# Minibinder variants against a Meloidogyne Lon proteolytic domain-containing protein

Target, a Lon proteolytic domain-containing protein from Meloidogyne (possibly a single domain): MIAEAATQQETINPLIGYNEKFFTILPIGTFTVLIDTTDKLGRIVYVECVQIKKGPNPVTLFGNCMEDARESCRIARTYTSLFMKEILLLDVFENQLVVNMLPSGMSKSGGSGGISFVTSMISCLLNMPPENDYAMTGEITLNGLVIEVLGLESKIKAAQRFQIKFLILPKAMRSQWEKIKEEEKAGITAIFVTEYIEIFKILFPRYIIPTKNAATY

Starting minibinder: MIEFDFDFSNFDKSDFSSSIDFDELMDLMFKLNPKYSKSDLSNEEFQRLLQATLREFAKIRKR

The two are predicted to dock like this:
């Protein structure tokens, strides 16, 4: 896949593997997720989303995902429809989204990809890539709250290896962040959030959130 | 579209930690641009200032 290139060689890793970034510039519908791993070294995975304008399923998730991750994705799809309608004034309830977590050789579980599912879905539906240089971890609720998850130490190790500059983290994870030595966090800036709209403002700065009076239709 | 002049005169490197809450970032935006208030900015200008402030915050603490 040739996604987005200042030059083809700079934007596509020709030796794509589990220990390498897939993208230097994120494609539309794609976002970077930090996951904890059994070896405690952590990894990045990518979530990607495409839309099928007509279809019976509101969301389908691929990528070797366990049932709790599938449930998290369904929650994210529902919240995404609510966010799009209530905040952005766009009705996407009828859209079918297909989501894949890369790479498929890794099993994924838990709710920690929830805010990343939402970000991938919004990026896809708006046809707008999210800001580069970010990764995140956190659970999403139907009310748009961003919930603490575990494994921050291993996720920071992954962020360092993959040269992630900005981490978006649930505010409740501040105590986990503060326990990590400053040398292990060098070069990383953490942004603590409580609600998904804060993430939207960070990752989609070129999308103008409409005023409610202007969008009464 | 307005241009933002960041004023760091009342800050030093120790004021910029490895992390920031979103609410703290919002306050920092206007402390670094004291000639503006939230009511002075359109939604577009506000979002642009937010992103610019994040980049300045990260740039300062790397030194």
């Amino acid at each position: 896949m040739i996604a987005e290139a200042a030059t083809q060689q700079e934007t596509i890793n020709p030796l794509i593997g589990y220990n390498e970034k897939f993208f230097t510039i994120l494609p539309i519908g794609t976002f970077t997720v930090l996951i904890d791993t059994t070896d405690k070294l952590g990894r990045i995975v990518y979530v990607e989303c495409v839309q099928i304008k007509k279809g019976p399923n509101p969301v389908t998730l691929f990528g070797n995902c366990m049932e709790d991750a599938r449930e998290s994705c369904r929650i994210a799809r529902t919240y995404t429809s609510l966010f799009m309608k209530e905040i952005l004034l766009l009705d996407v309830f009828e859209n079918q989204l297909v989501v894949n977590m890369l790479p498929s050789g890794m099993s994924k579980s838990g709710g920690s990809g929830g805010i990343s599912f939402v970000t991938s879905m919004i990026s896809c539906l708006l046809n707008m890539p999210p800001e580069n240089d970010y990764a995140m971890t956190g659970e999403i609720t139907l009310n748009g709250l961003v919930i603490e998850v575990l494994g921050l130490e291993s996720k920071i190790k992954a962020a360092q290896r993959f040269q992630i500059k900005f981490l978006i983290l649930p505010k409740a994870m501040r105590s986990q962040w503060e326990k990590i030595k400053e040398e292990e966090k060098a070069g990383i800036t953490a942004i603590f959030v409580t609600e998904y709209i804060e993430i939207f403002k960070i990752l989609f700065p070129r999308y103008i959130i409409p005023t409610k009076n202007a969008a009464t239709y | 579209m307005i241009e933002f002049d960041f004023d760091f005169s009342n800050f030093d490197k120790s004021d910029f930690s490895s992390s920031i809450d979103f609410d703290e970032l919002m306050d920092l935006m206007f402390k670094l641009n004291p000639k503006y208030s939230k009511s002075d900015l359109s939604n577009e200008e506000f979002q642009r200032l937010l992103q610019a402030t994040l980049r300045e915050f990260a740039k300062i603490r790397k030194r």

All structures were modeled, and every effect on binding is a prediction rather than a measurement.

## 1. S18V, E44S, A58F

Together, S18V, E44S and A58F were predicted to impair binding. In the binder's loop, Val18 gained a backbone hydrogen bond to target Ile188 but lost serine's hydrogen bond and packing with target Trp177. On the binder's second helix, Ser44 still met target Ile208, and Phe58 reached target Tyr134 as well as Phe166. Losing the polar group beside Trp177 may have outweighed these gains.

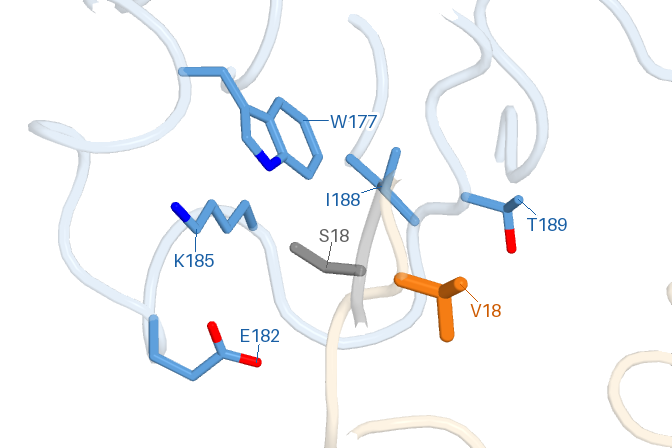
S18V near target Trp177, Glu182 and Ile188, with the old side chain gray, the new one orange and target residues blue. The close-ups each come from a single predicted structure, whose polar contacts are dashed; some don't hold up in repeat predictions, and the text doesn't count them.

## 2. L50V, K62M

The L50V and K62M pair was predicted to be neutral and was not kept. Binder Leu50 had rested against target Lys201, which the shorter valine only grazed. Met62 removed a positive charge near target Lys165 and contacted target Gly187. A small loss and a small gain may have canceled.

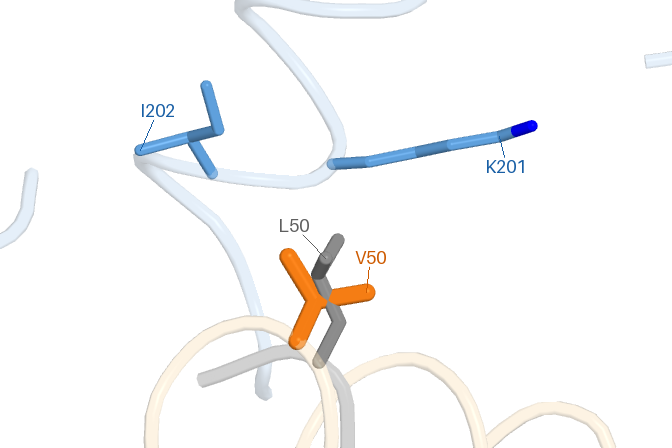
L50V beside target Lys201 and Ile202.

## 3. Q47F, L54I, K62N

Combining Q47F, L54I and K62N was expected to enhance affinity, and this variant became the working design. Binder Phe47 traded glutamine's hydrogen bonds to the target backbone at Pro205, Tyr207 and Ile209 for packing against Pro205. Ile54 retained target Ile191 and Ile202 and added Phe166, while Asn62 removed the like charge near target Lys165. Better nonpolar coverage and less repulsion were plausible causes, though no substitution was isolated.

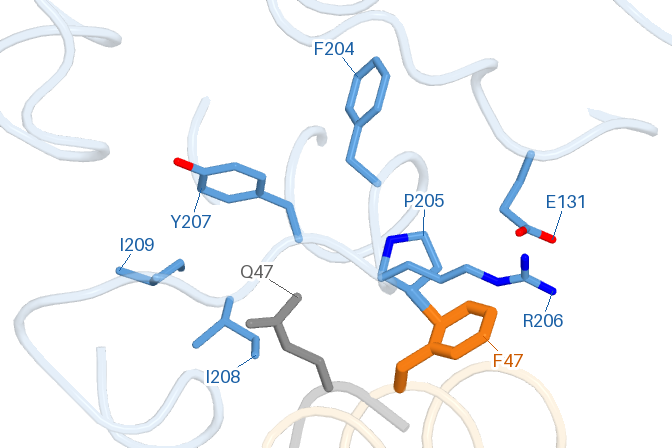
Q47F beside the target segment from Phe204 to Ile209.

## 4. S18D, N43S, F46Y

With S18D, N43S and F46Y, the binder was less likely to bind, by the model. Asp18 preserved serine's contacts and formed a salt bridge with target Lys185, albeit near target Glu182. Ser43 lost asparagine's packing against target Ile208 and its hydrogen bond to the target backbone. Tyr46 exchanged packing on target Lys201, Ala214 and Ala215 for a Lys201 backbone hydrogen bond and contact with Pro205.

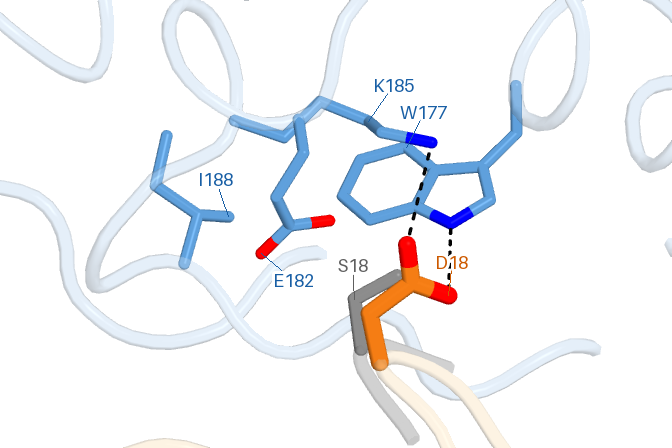
S18D among target Trp177, Glu182 and Lys185.

## 5. D21K, F22Y

D21K with F22Y was predicted to be strongly deleterious. Asp21, on the binder's strand, had formed salt bridges with target Lys171 and Arg174; lysine removed them and brought a like charge near Arg174. Tyr22 kept its backbone bond to target Phe192 but lost contact with target Lys201. Charge reversal beside a basic patch probably contributed.

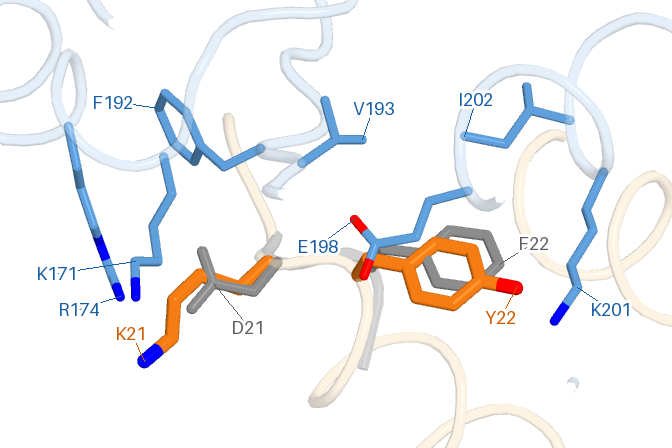
D21K and F22Y near target Lys171, Arg174, Phe192 and Lys201.

## 6. S19F, F46Y

The variant carrying S19F and F46Y was predicted to impair binding severely. The model could not place it reliably, so its contacts were unknown. Binder Ser19 had fitted against target Trp177, Ala190 and Phe192, where a phenyl ring may have been too bulky. Tyr46 also changed a side chain that had contacted target Lys201.

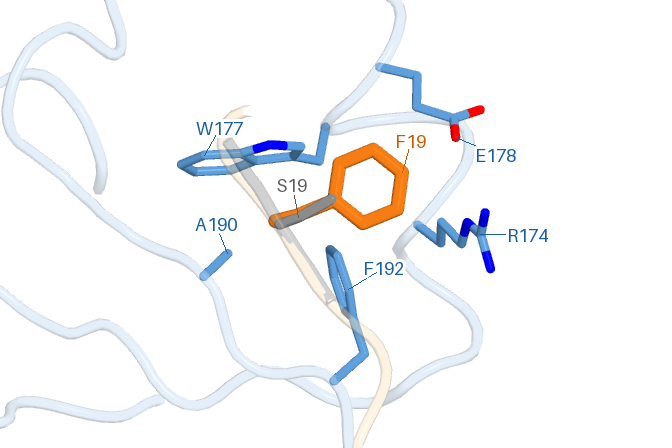
S19F near target Trp177, Ala190 and Phe192.

## 7. I20Q, L50H

I20Q plus L50H was expected to reduce affinity sharply, and no dependable binding arrangement emerged. Binder Ile20 had paired through its backbone with target Ala190 and Phe192, and Leu50 had lain against target Lys201. Glutamine favors strands less than isoleucine does, and both replacements were more polar, so either could have unsettled the interface.

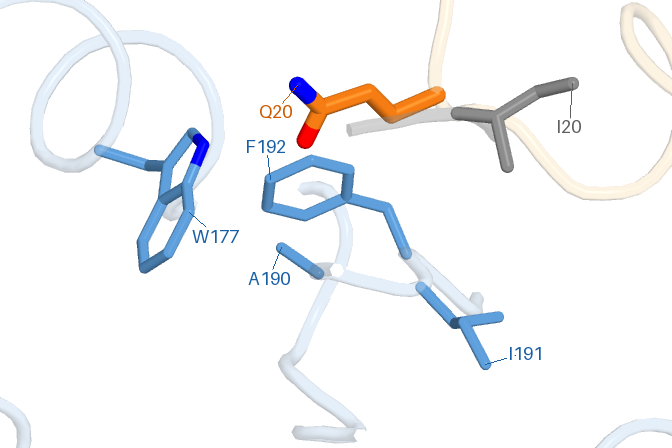
I20Q alongside target Ala190, Ile191 and Phe192.

## 8. D21A, F22L, F57Y

The substitutions D21A, F22L and F57Y were predicted to be deleterious. Binder Ala21 could not form the salt bridges to target Lys171 and Arg174, although binder Glu24 picked up Arg174. Leu22 gained target Ile191 but lost Lys201, and Tyr57 contacted target Thr189 as phenylalanine had. The result again suggested a role for the acid at binder position 21.

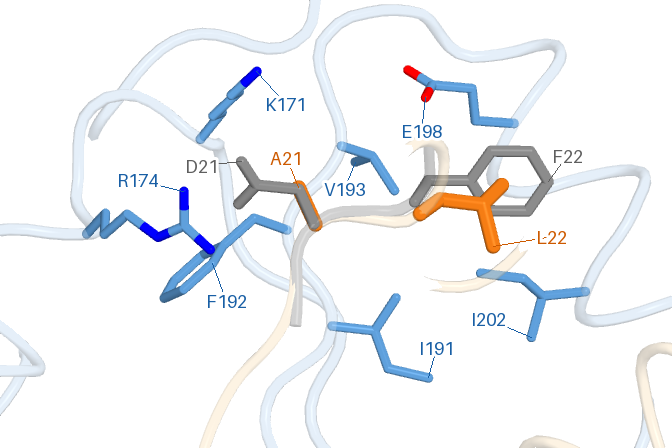
D21A and F22L near target Lys171, Arg174, Ile191 and Ile202.

## 9. F22W, I54F

After F22W and I54F, the binder was far less likely to bind, by the model. Trp22 retained phenylalanine's partners, including target Glu198, Lys201 and Ile202. Phe54 spread onto target Tyr134, Thr189 and Ala190 but left Ile202. These contacts did not readily explain so large a decline, though the bigger rings may have crowded the interface.

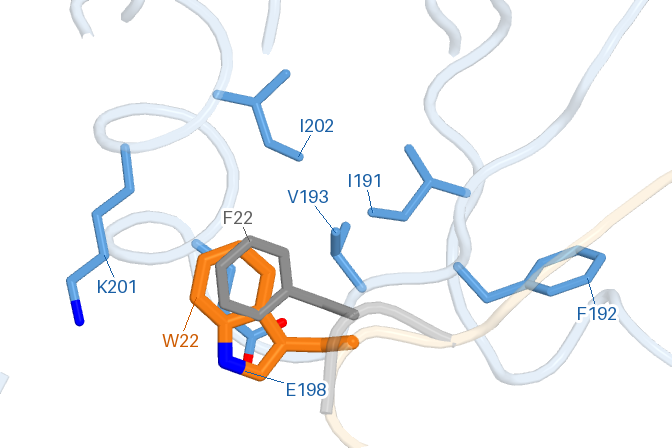
F22W against target Glu198, Lys201 and Ile202.

## 10. F47Q, I54L, R55K

F47Q, I54L and R55K together were predicted to impair binding. Restored binder Gln47 hydrogen-bonded to the target backbone around Pro205, while Leu54 lost target Phe166. Lys55 kept neither arginine's salt bridge to target Asp133 nor its contact with Phe166. Reduced coverage of that aromatic residue was a possible cause.

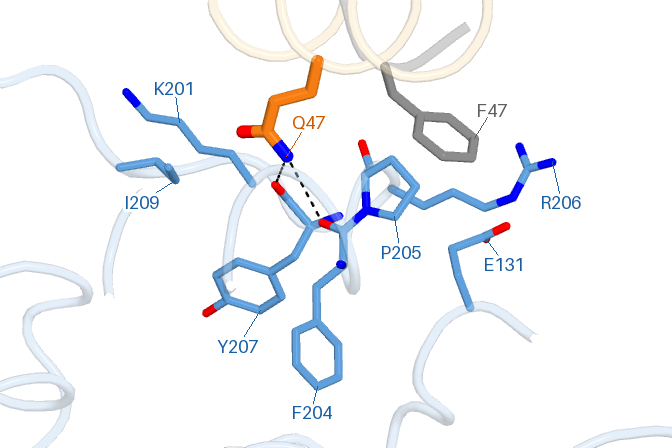
F47Q near target Phe204, Pro205 and Tyr207.

## 11. F22Y, R55F

Pairing F22Y with R55F was predicted to be highly deleterious, and the binder's placement became uncertain. Phenylalanine at binder position 55 could not reproduce arginine's salt bridge to target Asp133. Tyr22 added a hydroxyl to a ring that had nestled against target Glu198, Lys201 and Ile202. Their separate effects remained unresolved.

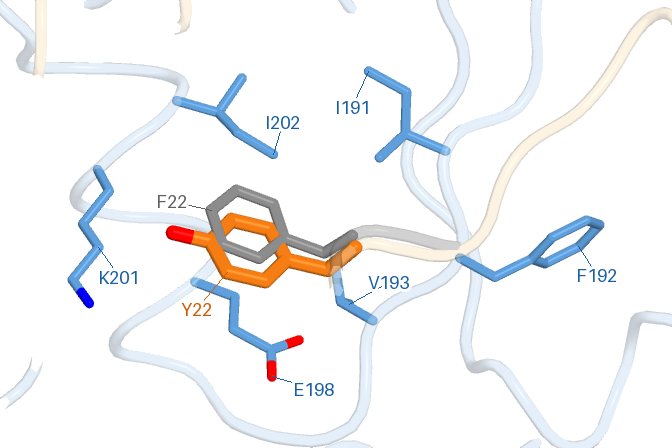
F22Y near target Glu198, Lys201 and Ile202.

## 12. S18D, F57L

S18D with F57L was predicted to improve binding, and both entered the working design. Binder Asp18 maintained the hydrogen bond and packing with target Trp177 and added a salt bridge to target Lys185, despite nearby Glu182. Leu57 gave up phenylalanine's contact with target Thr189. The salt bridge was an attractive explanation, but it had also formed in variant 4, so the accompanying substitutions evidently mattered.

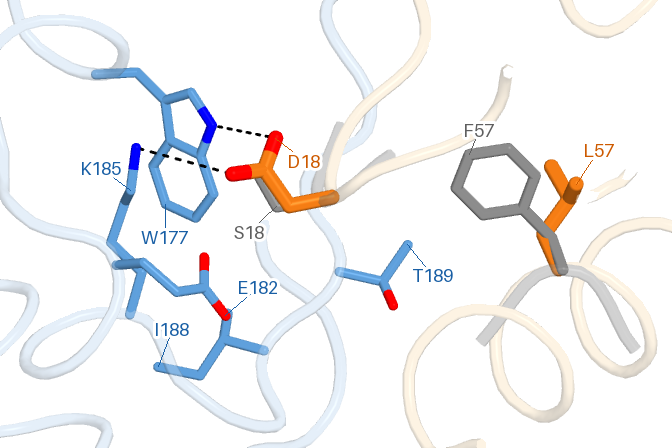
S18D and F57L near target Trp177, Lys185 and Thr189.

## 13. N43S, F46Y

Introducing N43S and F46Y was expected to reduce affinity greatly. Binder Asn43 had contacted target Ile208 and hydrogen-bonded to the Ile209 backbone; the shorter serine only brushed them. Tyr46 left target Lys201 for Tyr217, and binder Arg61 lost its salt bridge to target Glu182. This pair, rather than Asp18, had probably held back variant 4.

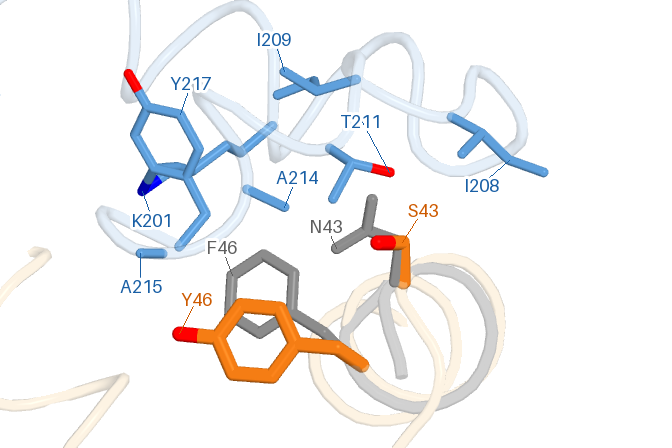
N43S and F46Y near target Lys201, Ile208, Ile209 and Tyr217.

## 14. L50A, A58E

L50A and A58E were predicted to impair binding markedly. Binder Ala50 no longer reached target Lys201, and binder Phe46 lost that contact too. Glu58 stayed against target Phe166 and gained a salt bridge to Lys165. The new ion pair may have failed to offset the lost packing, or its charge may have suited the aromatic neighbor poorly.

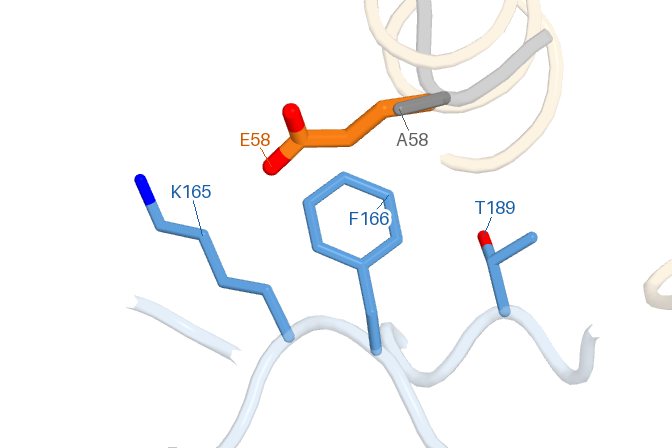
A58E beside target Lys165, Phe166 and Thr189.

## 15. I2A, E56A

With I2A and E56A, binding was much less likely, by the model. Neither binder position made a lasting target contact before or after, so direct contacts did not explain the result. Elsewhere, binder Phe46 lost target Lys201 and binder Arg61 lost its bond to the target's Lys185 backbone, perhaps reflecting a change in the binder's fold.

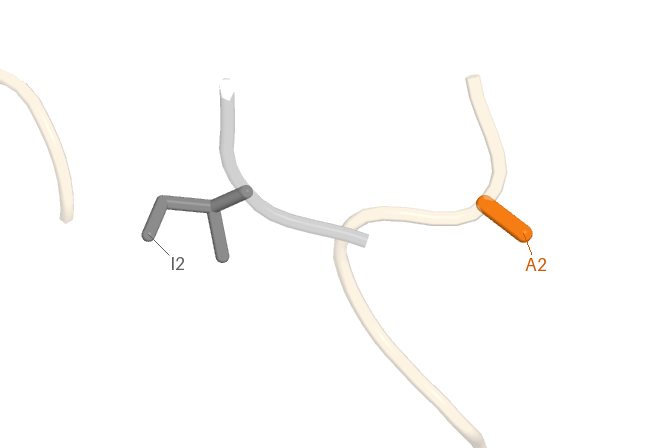
I2A, with the old binder overlaid on the new pose and no target residue close enough to draw.

## 16. I2A, F46Y, R48Q

The combination of I2A, F46Y and R48Q was predicted to be deleterious. Binder position 2 remained away from the target, and Gln48 only skimmed target Pro205, where arginine had made no persistent contact. Tyr46 lost phenylalanine's packing against target Lys201, the clearest local cost.

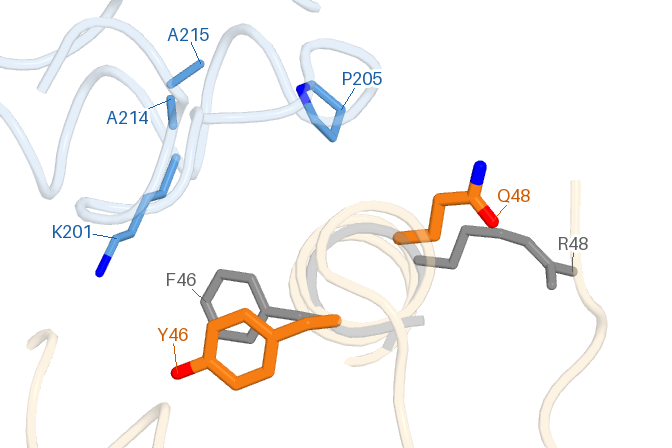
F46Y and R48Q near target Lys201 and Pro205.

## The resulting design and the target's preferences

Variant 12 was the best overall, carrying S18D, Q47F, L54I, F57L and K62N. It was predicted to bind far better than the starting design, with a confidently modeled interface.

Final sequence: MIEFDFDFSNFDKSDFSDSIDFDELMDLMFKLNPKYSKSDLSNEEFFRLLQATIRELAKIRNR

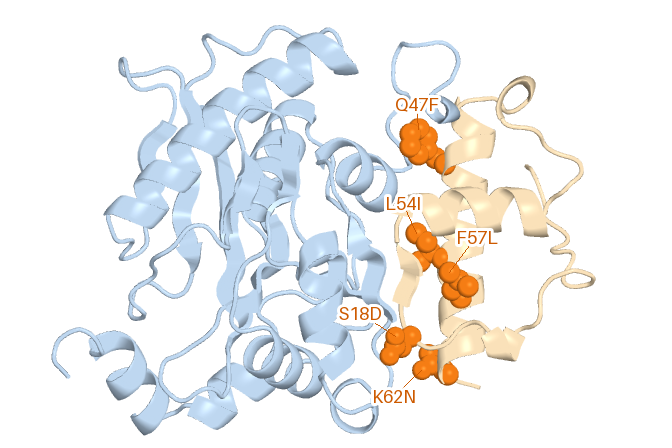
The final complex, with the target pale blue, the binder pale orange and side chains that differ from the start as orange spheres.

Because substitutions came in groups, preferences at single positions remained inferences. The predictions favored a short binder strand pairing with target Ala190 and Phe192, with small Ser19 and β-branched Ile20. They also favored flanking acids: binder Asp18 by target Trp177 and Lys185, and binder Asp21 by target Lys171 and Arg174.

Packing around target Lys201, Ile202, Pro205 and Phe166 favored nonpolar binder side chains of the appropriate size: Phe22, Phe46, Phe47, Ile54 and Leu50, where valine appeared tolerable. Binder Asn43, Gln51 and Arg61 supplied hydrogen bonds to the target backbone, and an uncharged residue at binder position 62 avoided repulsion from target Lys165.

The predictions disfavored variants that removed the binder's acid at 21, enlarged 19 or 54, replaced Phe22 or Arg55, put tyrosine at 46, or shortened 43 to serine or 50 to alanine. Even variants that trimmed binder residues away from the interface fared poorly, so the predictions favored preserving the supporting scaffold too.